# Side-chain changes in a minibinder against a CdiI immunity protein domain

The site on this CdiI immunity protein domain-containing protein from Streptomycetaceae places acidic side chains beside exposed tryptophans and a phenylalanine. A binder must cover those rings while leaving the nearby carboxylates with water or polar partners. All structures and binding effects described here were estimated by computation and would need to be confirmed by experiment.

Target sequence: MWPNAVANALSCFERAFNQPGRYLDASEFEAPGVGDARDDLEWAMRHLPPGAQQDLGRLITRIDEEFERRTLPDPNNIELAVFGWWWTRMRER

Starting binder, 90 residues: SARRAVRRKLMRLVRAAYRGDLDEARELAADPDDYMPPDLSDDDIDDVLETLSDAIDVFLEMAGDGDPSALEAAAILASLHDAIRRRANR

This is the structural model for those sequences.
């Protein structure tokens, strides 16, 4: 459960970030997409032992920095922040 | 896994309801068993119910602010929440 879910989520972000252009392609926001992948990482952080949390947290910090850089805030989704800030950036073309 | 598949469907439902796509929301909410596959843990079921409760609260607040579809969105999610809760003996 843990290793596969984390590996799949990290691969999702790796594929998304390797695409050219300033902003992520709209297809990366389709289900299952980067939002679902970030949900999986958040769930993993809540359920891992503290040592593993520290290692994964460093990876997530880098992912979140790149995700924010490669996306725009979407004011039409502001109330979705209760489910994770990344859902407010699922801006489509 | 079952947890990931359920979470993905739940977020589709919440987003459809949030957009006011209520026909899509009703379709996604039509079968409570989609959110209760047999290998889903009790903690994961509790997470589903919490997500629905949070979404219902958001939609009720939006309805109080004058959004015309938000009350119906809340009702769709509340019906699903109640069906899952009853089946899970919560």

The binder faced the site with helices 1 and 3. Each design was built from and compared with the reference, the best design up to that point. Target residues are labeled as such, and all others belong to the binder.

## Design 1: R3D, R7H, V14I, R15T

These changes were computed to be strongly unfavorable. R3 and R7 had formed salt bridges with target D40 and D39, respectively, while V14 lay against target F83 and R15 against target W87. The variant could not be placed reliably. Losing positive charge beside the aspartates was a plausible cause, although no change was tested alone.

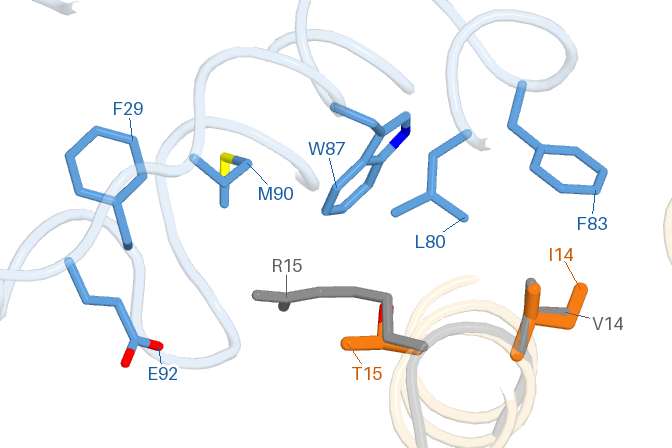
R15T and V14I laid onto the earlier pose near target L80, F83 and W87, with old side chains gray, new ones orange and target residues blue. Throughout, dashed lines are the polar contacts of just the one model drawn; the discussion ignores those that don't recur across predictions.

## Design 2: R3M, R7Y, R15N, V58L

Predicted affinity was far lower with this set. The same arginines gave way to neutral residues, and V58, which met target E79 from helix 3, was enlarged. The binding mode was again uncertain, suggesting that neutral side chains could not replace the charge pairs.

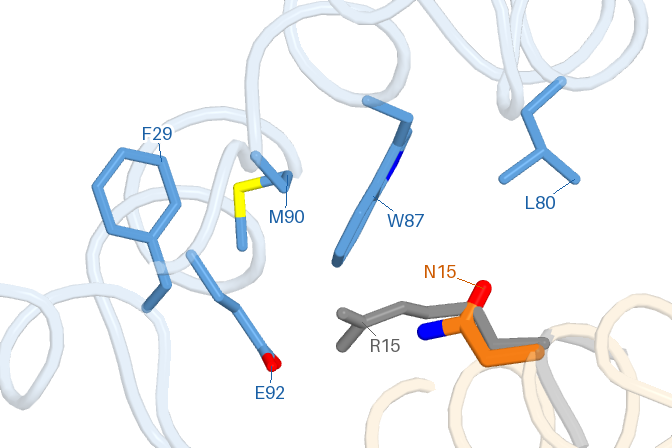
R15N laid onto the earlier pose near target F29, L80 and W87.

## Design 3: Y18G

Y18G was predicted to boost binding greatly and gave the new reference. In helix 1, Y18 had hydrogen-bonded to target E79 and the target N76 backbone and touched target N77 and L80. Glycine only grazed target E79, but the binder shifted. R4 moved against target D36, and R7 gained contact with target F83 and a hydrogen bond to its backbone. Despite its own contacts, the tyrosine had probably held the helix away from a better fit.

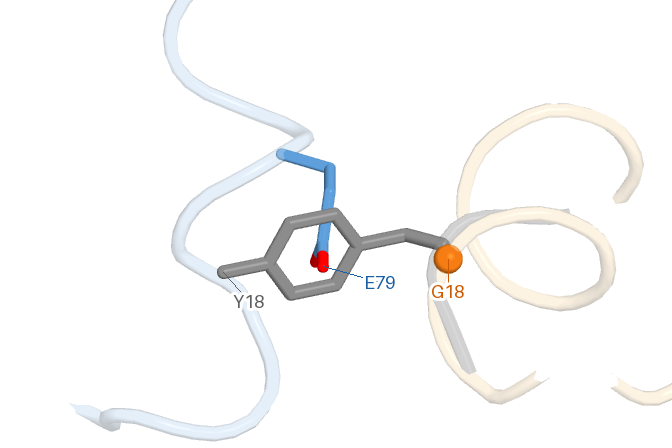
Y18G beside target E79, with the old binder laid onto the new pose.

## Design 4: R3E, L10I

This pair was markedly inferior by the score. R3 had paired with target D40 and rested on target W43, whereas glutamate made no lasting contact. I10 retained leucine's contact with target F83. Charge reversal near the aspartate therefore seemed the likelier cause.

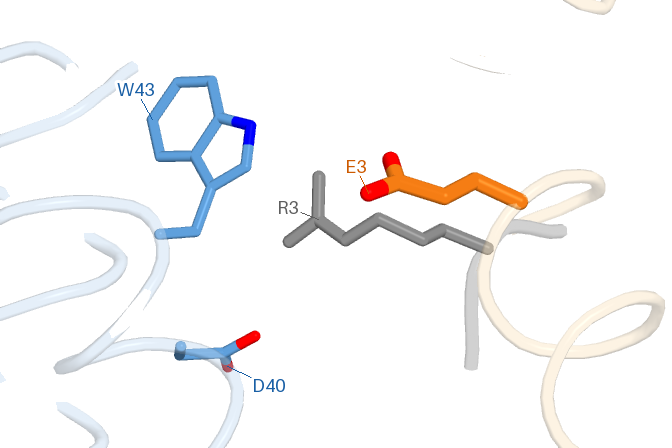
R3E with target D40 and W43.

## Design 5: R3D, R7K, G18V, F59M

Together these changes were predicted to diminish binding sharply. D3 lost the contacts with target D40 and W43. K7 kept the salt bridge to target D39 but lacked arginine's hydrogen bond to the target F83 backbone. V18 touched target E79, while M59 withdrew from it. New polar contacts from R15 and R19 evidently did not compensate.

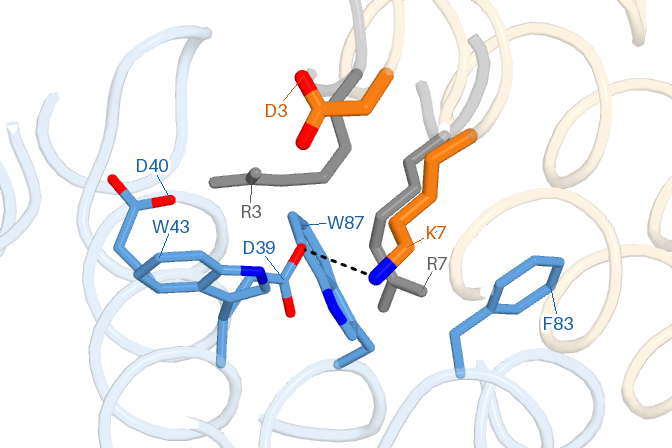
R7K and R3D with target D39, D40, W43 and F83.

## Design 6: R7K, R15K, E50D, V58F

Predicted affinity was essentially unchanged, and the reference was kept. K7 again preserved the salt bridge to target D39, suggesting that lysine was adequate there. K15 retained contacts with target N77 and L80, and added a salt bridge to target E79 and a hydrogen bond to the target N76 backbone. F58 reached target E79, and position 50 stayed clear of the interface. Gains and losses may have canceled.

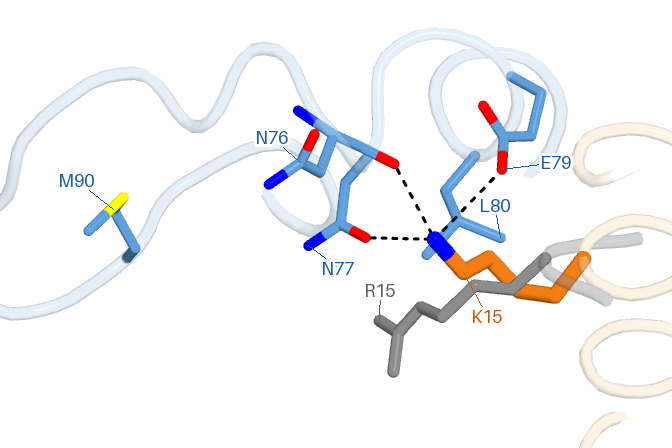
R15K with target N76, N77, E79 and L80.

## Design 7: R8H, R19K

The pair was computed to be favorable and was carried forward. In the shifted pose, R8 had formed a salt bridge with target D36, hydrogen-bonded to the target F29 backbone and touched target A31 and W87. H8 kept only a hydrogen bond to target D36. Unlike the disengaged R19, however, K19 paired with target E79 and hydrogen-bonded to the target N76 backbone. This anchor farther along helix 1 may have contributed, although the changes were not separated.

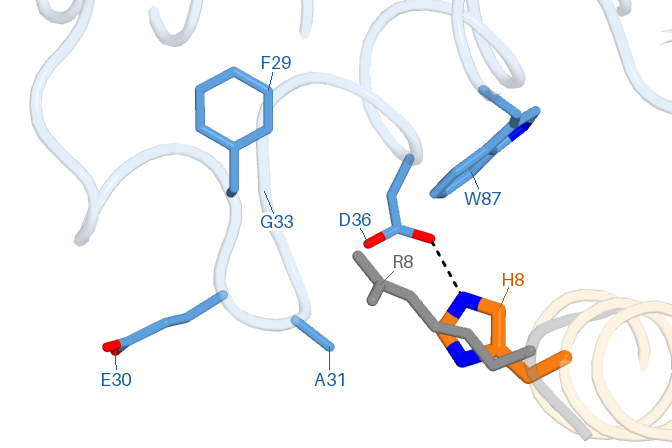
R8H with target F29, A31, D36 and W87.

## Design 8: D47E

D47E was neutral by the score and was not retained. Both acids formed a salt bridge from helix 3 to target R46, so the extra methylene appeared to matter little.

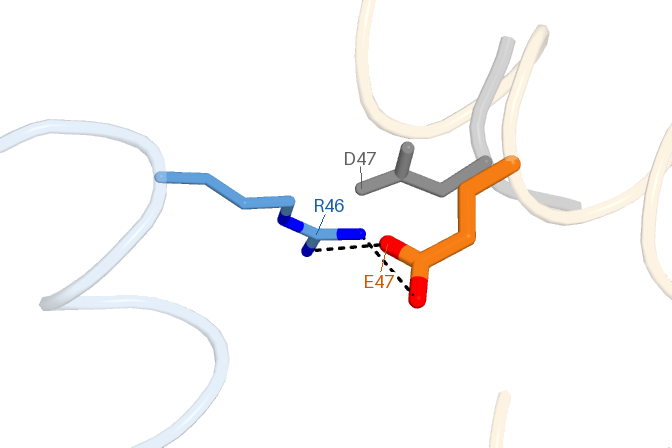
D47E with target R46.

## Design 9: D39E, D47E, V58Y, I84V

Predicted affinity was higher, and this design became the reference. V58 had only brushed target V82, whereas the longer Y58 lay against target E79. E47 preserved the salt bridge to target R46. Binder positions 39, in a loop, and 84, in helix 4, made no persistent target contact. The tyrosine was a plausible contributor, but F58 had made a similar contact in design 6 without net gain, and indirect effects remained possible.

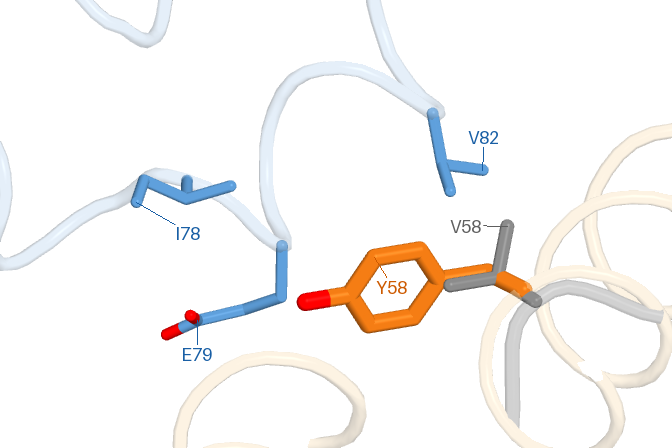
V58Y with target I78, E79 and V82.

## Design 10: R4V, M11K

These changes were computed to be unfavorable. Valine abolished the contacts of R4 with target D36 and D40. K11 stayed against target F83 and W87 but lost methionine's contact with target L80 and paired with target D39. R7 switched from that aspartate to target D40 and left target F83. The added charge thus appeared to reshuffle salt bridges at the expense of nonpolar contact.

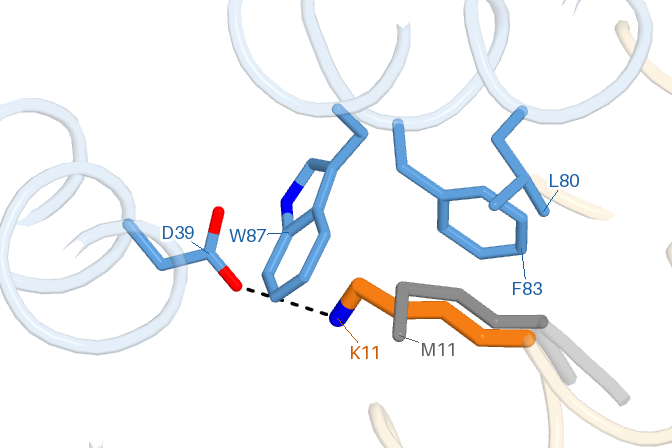
M11K with target D39, L80, F83 and W87.

## Design 11: E47D, A55Y

This design was far inferior by the score. No dependable complex was obtained, so its contacts were unknown. Because the two acids at position 47 had been interchangeable, the likelier cause was A55Y, which put a large ring where alanine had just reached target V82.

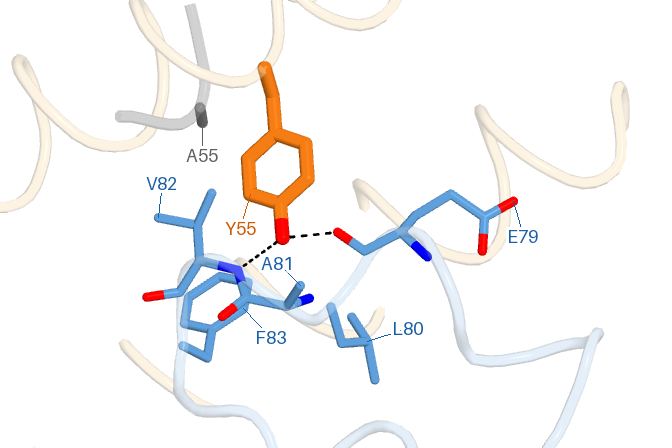
A55Y laid onto the earlier pose near target E79, V82 and F83.

## Design 12: L10F, E47V

The pair left predicted affinity about level and was not adopted. F10 touched target F83 as leucine had. V47 gave up the salt bridge to target R46 while staying in contact, and E50 took over the pairing. Together with new polar contacts from R4 and binder D43, this may have offset the loss.

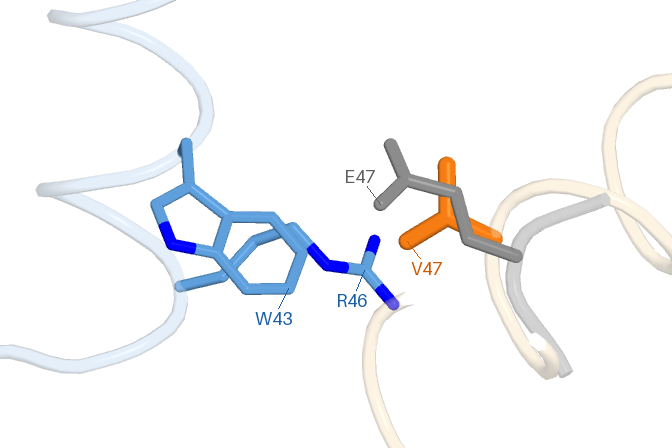
E47V with target W43 and R46.

## Design 13: H8R, L10V

These changes were predicted to diminish binding. R8 regained a salt bridge to target D36 and contact with target A31. The shorter V10 still met target F83, but M11 lost touch with target L80. Looser nonpolar packing was one possible explanation, and arginine may also have fitted less well than histidine.

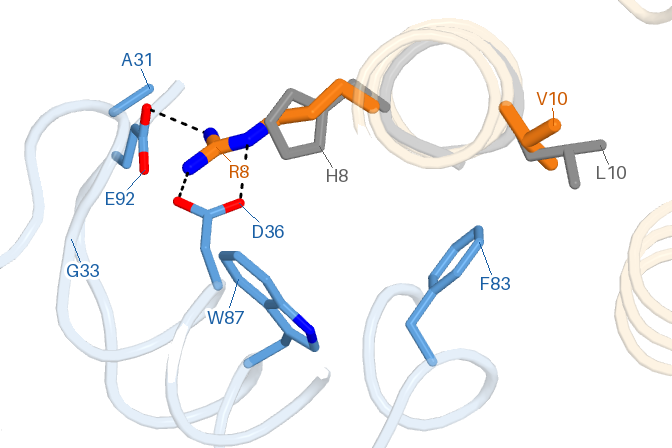
H8R and L10V with target A31, D36, F83 and W87.

## Design 14: L10R

Predicted affinity was lower with L10R alone. Arginine still lay against target F83 but found no acidic partner on the target. Its charge was probably costly to shield from water beside the ring, which had accepted phenylalanine at this position.

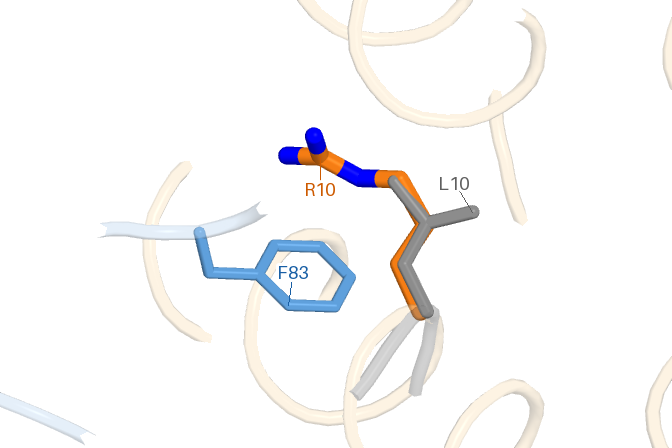
L10R with target F83.

## Design 15: R7E, D54S

This pair was computed to be highly unfavorable. E7 replaced the salt bridge to target D39 with a close approach of like charges and lost the hydrogen bond to the target F83 backbone. Farther away, R3 left target W43 and K19 lost its pairing with target E79. S54 merely sat closer to target V82, so repulsion at position 7 was the more probable cause.

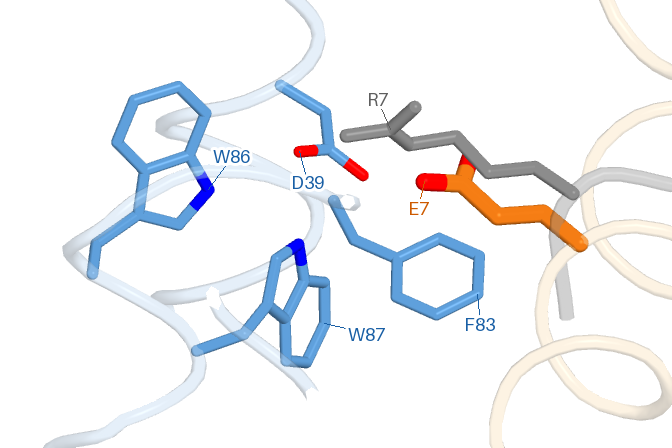
R7E with target D39, F83, W86 and W87.

## Design 16: L10P, D43M

Predicted affinity was much lower with these changes, and the binder's placement was unresolved. Binder D43 had only skimmed target H47, whereas L10 had helped cover target F83. Proline lacks a backbone amide hydrogen and may have distorted helix 1 in the middle of its binding face.

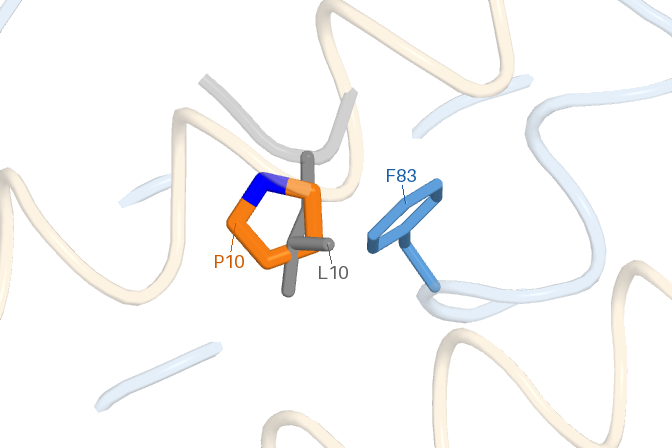
L10P laid onto the earlier pose near target F83.

## Design 17: V14L, D43P, A55D, Y58H

The combination was greatly inferior by the score. L14 kept valine's contact with target F83 but not with target E79, and P43 lost a marginal contact with target H47. D55 brought a carboxylate near target E79 and V82, a likely mismatch for both. Although H58 hydrogen-bonded to target E79, K19 lost its hold on target N76 and E79. The loss could not be assigned to one change.

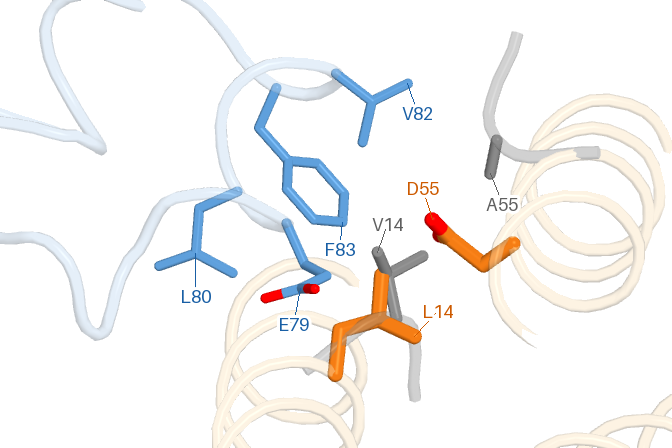
V14L and A55D with target E79, L80, V82 and F83.

## Design 18: M11E, V14G

These changes were predicted to diminish binding severely, and no credible pose emerged. M11 had covered target L80, F83 and W87, with V14 also meeting target F83. Adding an acid and removing a side chain probably dismantled this nonpolar center.

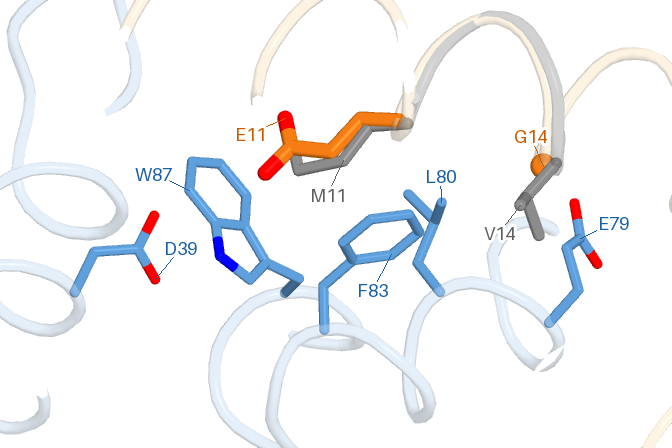
M11E and V14G laid onto the earlier pose near target D39, L80, F83 and W87.

## Final design

Design 9 was the best overall, carrying R8H, Y18G, R19K, D39E, D47E, V58Y and I84V. Its interface was modeled with confidence, and its predicted affinity was far higher than that of the starting binder.

Final sequence: SARRAVRHKLMRLVRAAGKGDLDEARELAADPDDYMPPELSDDDIDEVLETLSDAIDYFLEMAGDGDPSALEAAAILASLHDAVRRRANR

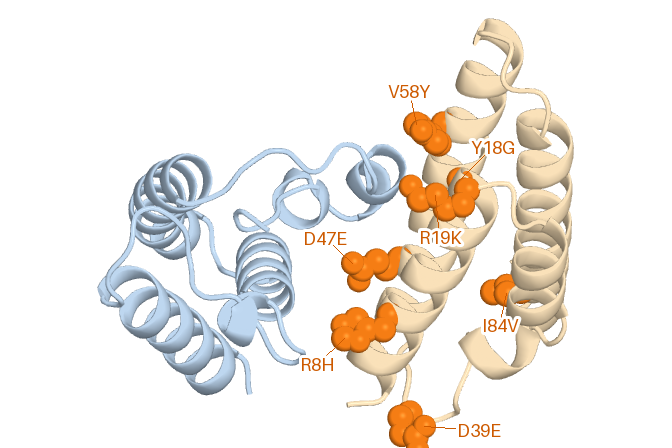
The final complex, with the target pale blue, the binder pale orange and side chains that differ from the start as orange spheres.

## What the predictions favored

The predictions favored a nonpolar center, with L10, M11 and V14, joined by T51, around target F83, and M11 extending to target L80 and W87. Positive side chains flanked it: R4 at target D40, arginine or lysine at position 7 for target D39, and K19 at target E79. R3 covered target W43, while H8 and R15 hydrogen-bonded to target D36 and N77. On helix 3, Y58 met target E79, and an acid at position 47 or 50 paired with target R46.

The largest gain from a single change came from replacing tyrosine with glycine at position 18, which appeared to let the binder reseat. The predictions argued against arginine at position 10. Less directly, because these changes came in combinations, they also argued against acids at positions 3, 7 and 11, charged side chains in the nonpolar center, proline within helix 1, and bulk or negative charge in place of A55.